User: A proline sits in a loop of this site on ribosome-binding factor A from Legionellales, near exposed strands and arginine-rich helical surface. How does a 64-residue minibinder meet it?

Target: MSSSSKRVRRMADLIQREVSLILRQHVVDPRLQQLVITLVEMSPDLKSARILFTVPDAEMVDDVMQALTKASGFMRSQMAKTAELRYVPKLFFQYDAQLLQAERLSNLIDQVAPSAEQ

Starting binder: MSKKKKKKFKKLIKLQQLALARFIANYFEDDDDDDDEEDEEELARAIQNHMENILYVFLLALKQ

Modelled complex:
């Protein structure tokens, strides 16, 4: 019943590890050395992957997106060589804005420390 | 390392912690899912991925 969604999740984990490894070991672009992959969402047919990432500065996002787009063909080529995939998915990169919002909320909560703690 | 670089690495680590929390929250939905060994391996792999991301961030800080 949920086997296909579990297969999709397992493939997403594989893609996350493979892309992270390639970016760290084979890509020399300095804009890509500070990004971290935070989530991969696979299409149900496993033909495309939406890859969410974070960077330390939101101002880097456009530059990082351009670099990722240029590197996507290389990354797919590397995955075809190292991963046992019958089909290497098309990679769509997206900034993980949900985590940035969660961080901002977490920081606001930290500023409202309970007075009872003293 | 400079205070600016320290702040950037701390932010990356906090973002990785929040990403793991998001995964765990989705993993433990109230839906009645299978509790087979593949599900537990999936959780372990996700935790491993996030720990490796944190280690990578620390290694970047050491190289700076």
């Amino acid at each position: 019943m949920s086997s296909s969604s579990k297969r999709v999740r397992r493939m997403a984990d594989l893609i996350q590890r493979e892309v992270s490894l390639i970016l760290r070991q084979h890509v020399v672009d300095p804009r890509l050395q500070q990004l971290v992959i935070t989530l991969v969402e696979m299409s149900p047919d496993l033909k495309s992957a939406r890859i969410l990432f974070t960077v330390p500065d939101a101002e880097m996002v456009d530059d990082v997106m351009q670099a990722l787009t240029k590197a996507s063909g290389f990354m797919r080529s590397q995955m075809a060589k190292t991963a046992e995939l019958r089909y290497v998915p098309k990679l769509f990169f997206q900034y993980d804005a949900q985590l940035l919002q969660a961080e901002r909320l977490s920081n606001l909560i930290d500023q409202v420390a309970p007075s009872a703690e003293q | 390392m400079s205070k600016k670089k320290k702040k950037k690495f701390k932010k990356l680590i906090k973002l990785q912690q929040l990403a793991l929390a998001r995964f765990i929250a989705n993993y433990f939905e109230d839906d009645d899912d299978d509790d087979d060994e593949e599900d537990e391996e999936e959780l372990a792999r996700a935790i491993q991925n996030h720990m490796e991301n944190i280690l990578y961030v620390f290694l970047l800080a050491l190289k700076q």

Reply: All structures and binding changes here are computed, with none measured in the lab. The binder's first helix runs from the target's Pro56 to its helix around Glu103. The second crosses the target's Arg10, Arg17, Arg24 and Val36.

User: What does changing the binder's Asp36 to Asn do?

Reply: It is predicted to be tolerated, with no real change. This loop residue loses its salt bridge to the target's Lys6, which seems dispensable. The starting design stays.

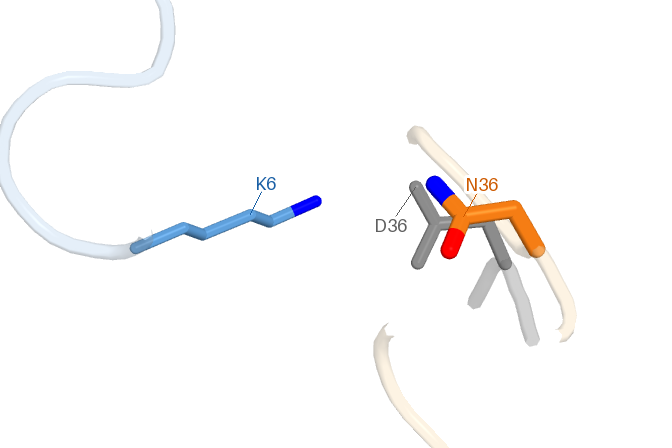
Asp36 to Asn beside target Lys6, with the old side chain gray, the new one orange and target residues blue. Throughout, dashed lines are the polar contacts of just the one model drawn; a bond that most other predictions lack is treated as absent in the text.

User: And Asn49 to Thr with Leu60 to Lys?

Reply: This mutant scores below the start. In the second helix, Asn49 rests against the target's Arg17, and Leu60 grazes its Gln33 and Gln34. The mutant cannot be placed reliably, so the cause is unclear.

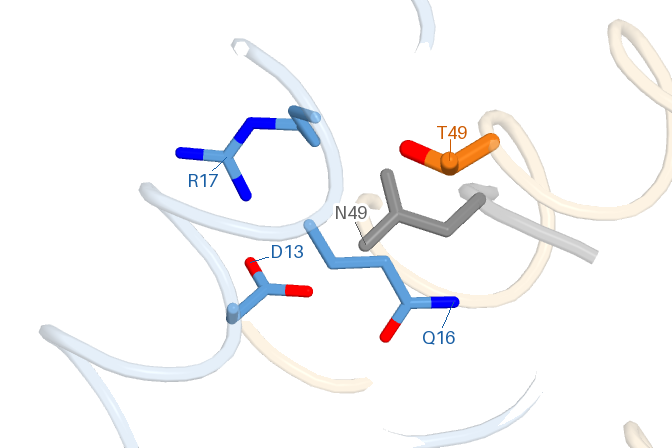
Asn49 to Thr near target Asp13, Gln16 and Arg17.

User: What about Asn49 to Phe?

Reply: It is expected to enhance affinity greatly, and becomes the best design so far. Where Asn meets only the target's Arg17, the ring also reaches its Gln16, Ser20 and Ile37, probably burying more surface between helix and strand.

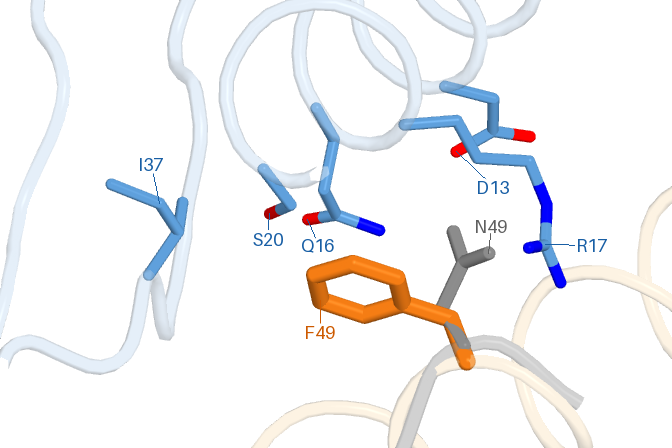
Asn49 to Phe among target Asp13, Gln16, Arg17, Ser20 and Ile37.

User: How does Tyr56 to Leu compare?

Reply: It is predicted to be very damaging. Tyr56, late in the second helix, lies against the target's Arg24 and hydrogen-bonds to its Gln33 backbone. The mutant's placement is uncertain, but Leu may lack the flat face that suits arginine.

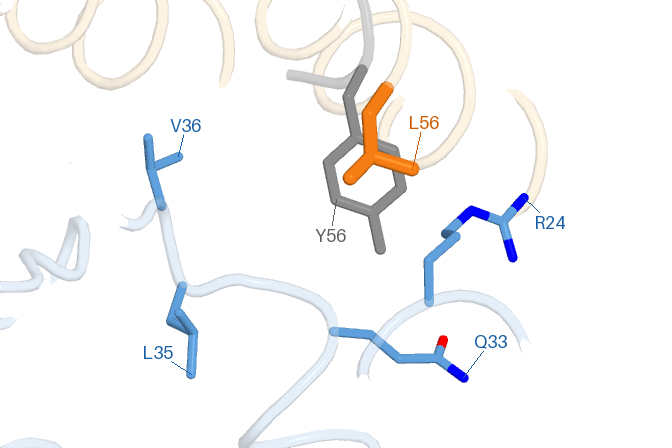
Tyr56 to Leu near target Arg24, Gln33, Leu35 and Val36.

User: And Tyr56 to Phe?

Reply: This substitution is computed to be favorable and is carried forward. The hydrogen bond goes, but the ring keeps the target's Arg24 and gains Val36, suggesting that packing matters more than the hydroxyl. Distant salt bridges to the target's Lys6 and Arg10 also appear.

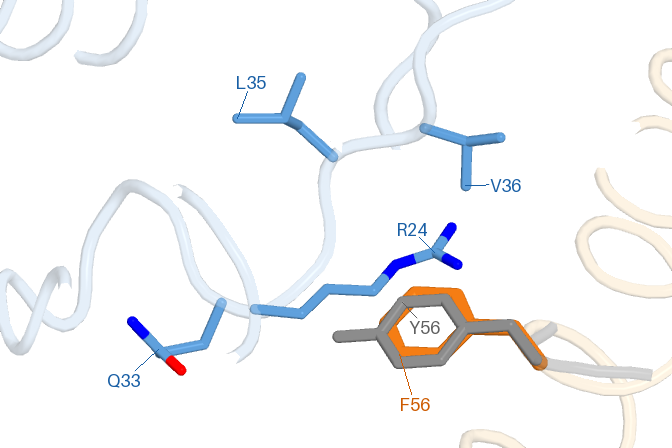
Tyr56 to Phe near target Arg24, Gln33, Leu35 and Val36.

User: What about Lys11 to Glu with Phe56 to Tyr?

Reply: The pair scores far below the best design so far. No dependable arrangement emerges. Tyr is already the less favored ring, and Glu would put an acid where Lys11, in the first helix, touches the target's Glu103. Both may contribute.

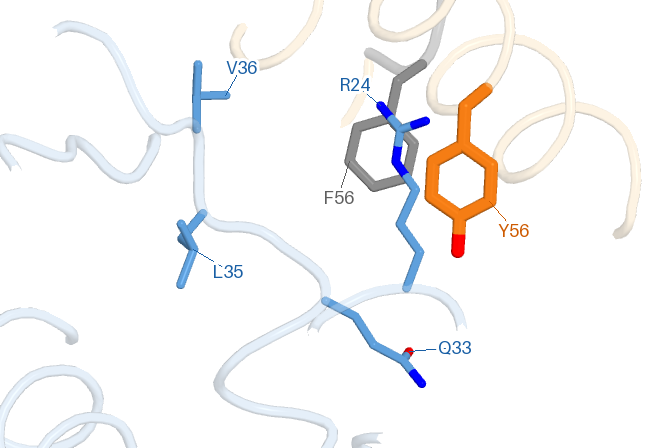
Phe56 to Tyr near target Arg24, Gln33, Leu35 and Val36.

User: Suppose the binder's Gln16 goes to Arg?

Reply: That is expected to reduce affinity sharply. From the first helix, Gln16 touches the target's Val36 and hydrogen-bonds to Thr54. The mutant has no trustworthy placement, though a long, charged side chain plausibly fits poorly against these strands.

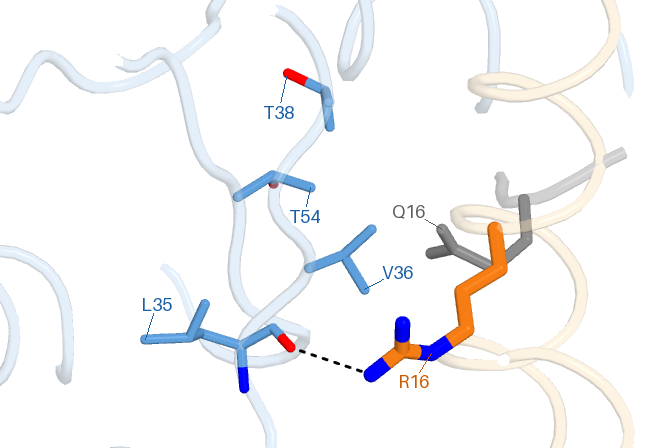
Binder Gln16 to Arg near target Leu35, Val36, Thr38 and Thr54.

User: And Asp39 to Glu with Phe56 to Trp?

Reply: Together they are computed to be unfavorable. Glu, early in the second helix, loses Asp's salt bridges to the target's Lys6 and Arg10. The bulkier Trp keeps the target's Arg24 but loses Val36. Either loss could matter.

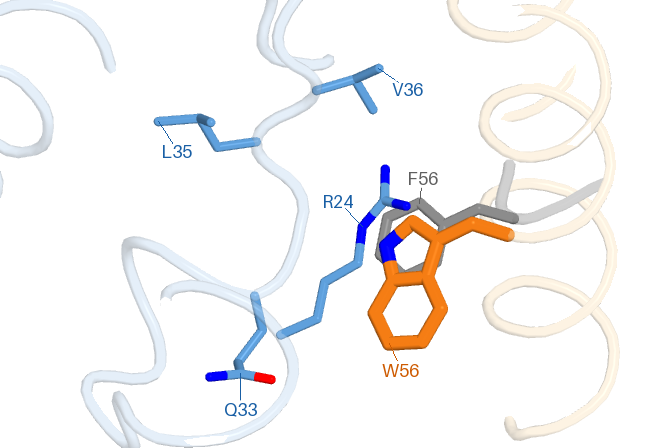
Phe56 to Trp near target Arg24, Gln33, Leu35 and Val36.

User: How about Leu12 to Trp with Phe49 to Asn?

Reply: This mutant scores far below the best design so far. In the first helix, Trp extends Leu's contact with the target's Pro56 to Val36, Val55 and a hydrogen bond with Thr54. Asn, however, touches only the target's Arg17. Given the earlier result at 49, losing Phe is the likelier cause.

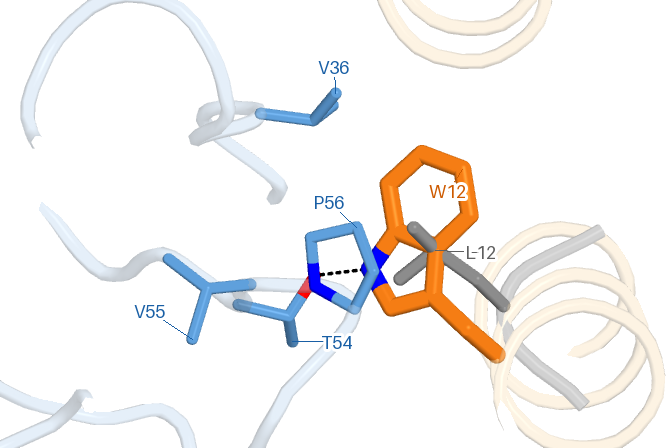
Leu12 to Trp among target Val36, Thr54, Val55 and Pro56.

User: What does Phe56 to Glu do?

Reply: A large drop in affinity is predicted. Glu could in principle pair with the target's Arg24, but no convincing complex forms. Charge apparently cannot replace a ring covering both Arg24 and Val36.

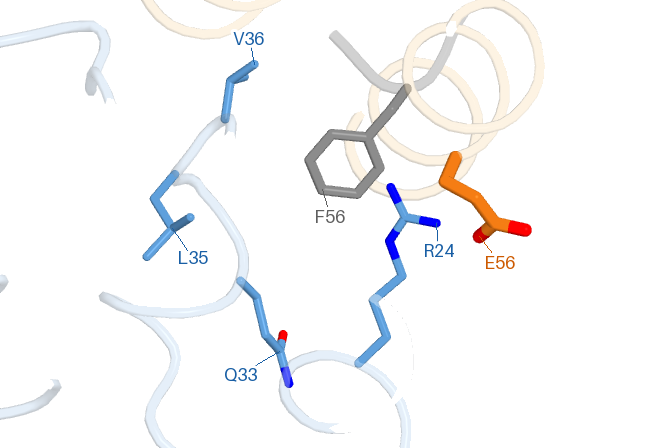
Phe56 to Glu near target Arg24, Gln33, Leu35 and Val36.

User: And Phe49 to His?

Reply: It is computed to be strongly unfavorable. His keeps the target's Gln16 and Arg17, even hydrogen-bonding to the former, but loses Ser20 and Ile37. A smaller, polar ring seems to fill this spot poorly.

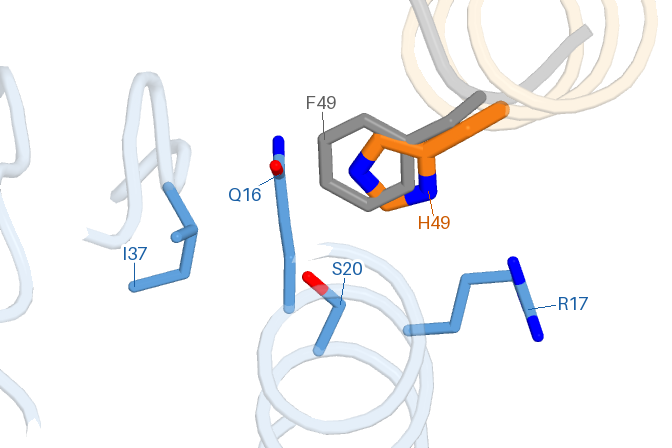
Phe49 to His among target Gln16, Arg17, Ser20 and Ile37.

User: What about Phe49 to Tyr with Asn53 to Ser?

Reply: The combination is predicted to be very damaging. Tyr loses the target's Arg17 but hydrogen-bonds to its Ile37 backbone. One helical turn along, the shorter Ser gives up Asn's hydrogen bonds to that backbone and Arg24, and only brushes Val36. The two effects cannot be separated.

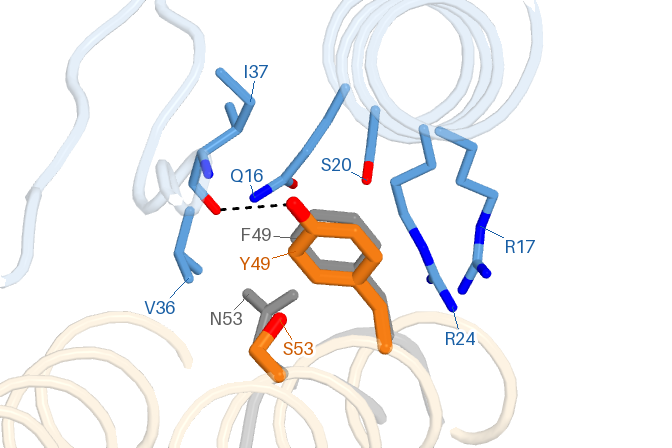
Phe49 to Tyr and Asn53 to Ser near target Gln16, Arg17, Ser20, Arg24, Val36 and Ile37.

User: And Phe9 to Tyr with Leu12 to Met?

Reply: This pair is predicted to be advantageous, and both are kept. Phe9, in the first helix, hardly reaches the target's Pro56, whereas Tyr rests on it and hydrogen-bonds to Gln34. Flexible Met spreads beyond Pro56 to the target's Val36, Thr54 and Val55. Either or both may supply the gain.

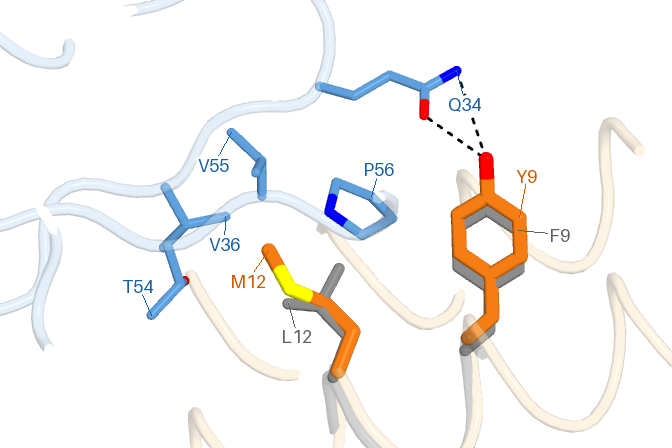
Phe9 to Tyr and Leu12 to Met near target Gln34, Val36, Thr54, Val55 and Pro56.

User: How does Lys8 to Asn with Glu42 to Asp fare?

Reply: It scores below the best design so far. In the first helix, Asn keeps the target's Pro56 but loses Lys's contact with the acidic Asp57. In the second, Asp keeps the salt bridge to the target's Arg10 but loses Arg9. Either shortening could be responsible.

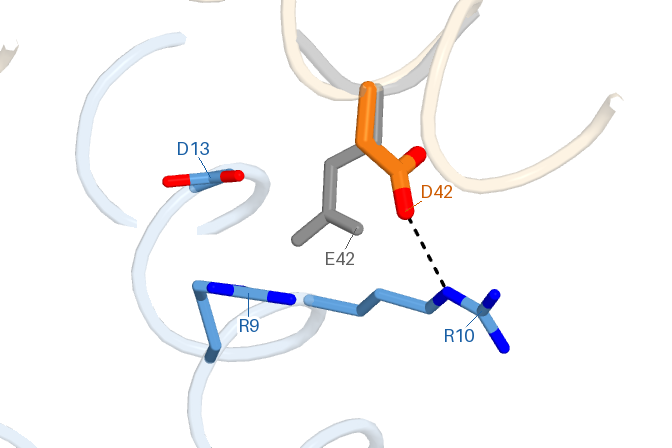
Glu42 to Asp near target Arg9, Arg10 and Asp13.

User: And Glu42 to Asp with Ala46 to Arg?

Reply: They are expected to reduce affinity. Ala46 has no lasting target contact, while Arg forms a salt bridge with the target's Asp13. However, Asp42 again loses the target's Arg9, and the binder's Phe49 slips off Ser20, perhaps offsetting the new bridge.

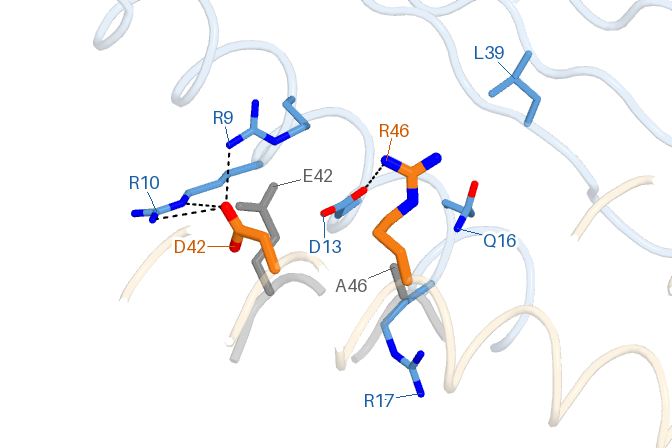
Glu42 to Asp and Ala46 to Arg near target Arg9, Arg10, Asp13, Gln16, Arg17 and Leu39.

User: What about Lys5 to Ile?

Reply: It is computed to be neutral and is not kept. Neither side chain, near the binder's N-terminus, steadily touches the target.

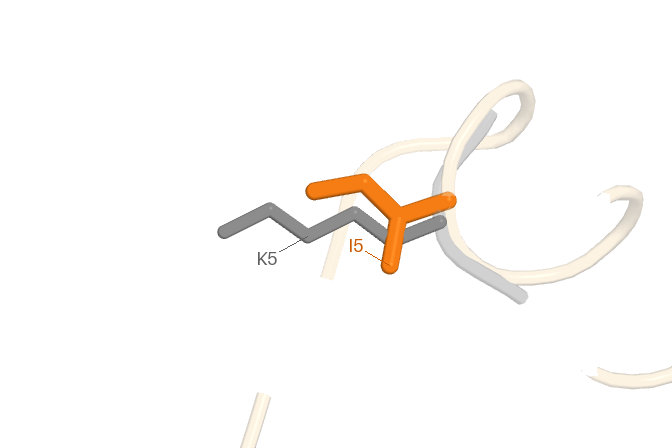
Lys5 to Ile, with no target residue close enough to draw.

User: And Glu42 to Asp alone?

Reply: It is predicted to be tolerated, without gain, so Glu stays. Here Asp keeps the salt bridges to the target's Arg9 and Arg10. The earlier paired losses therefore probably involve Lys8 to Asn and Ala46 to Arg, alone or in concert with Asp42.

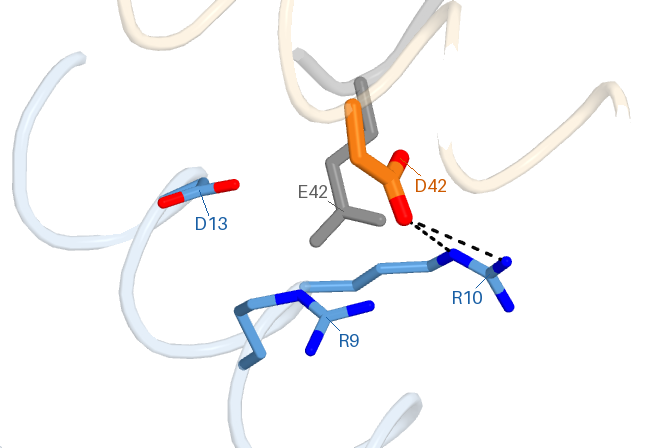
Glu42 to Asp near target Arg9, Arg10 and Asp13.

User: Which design is best overall, and what does this target want?

Reply: The best carries Phe9 to Tyr, Leu12 to Met, Asn49 to Phe and Tyr56 to Phe. It scores far above the start, with a confidently modelled interface.

Final binder: MSKKKKKKYKKMIKLQQLALARFIANYFEDDDDDDDEEDEEELARAIQFHMENILFVFLLALKQ

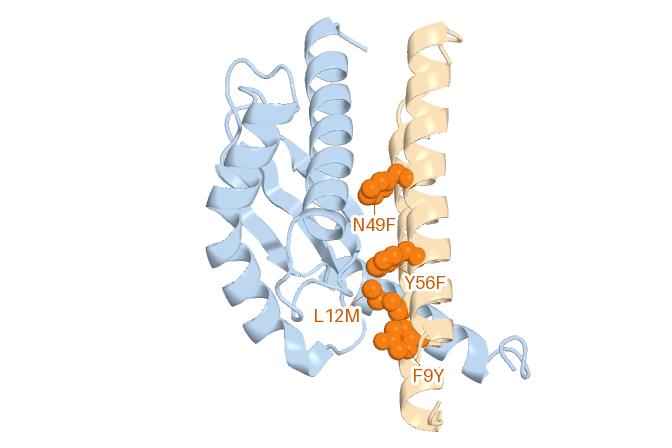
The final complex, with the target pale blue, the binder pale orange and side chains that differ from the start as orange spheres.

The predictions favor Phe at binder position 49, between the target's Arg17, Ser20 and Ile37, and Phe at 56, across its Arg24 and Val36. They favor Tyr9 with Met12 around the target's Pro56, and keeping the binder's Gln16 as a neutral hydrogen-bonding partner for Thr54. Binder Asn53, Lys8 and Lys11 look worth retaining, though they change only in pairs.

Binder acids at 38, 39 and 42 complement the target's basic helix, with Glu or Asp serving at 42. Untested but persistent are the binder's Leu15, Leu18 and Ala19, packing around the target's Leu99 and Glu103, and its Lys14 and Arg22, pairing with Asp110 and Asp96.

The predictions disfavor Asn or His at binder position 49, Leu or Glu at 56, and Arg at 16. They also caution against trading close packing for an extra hydrogen bond or salt bridge.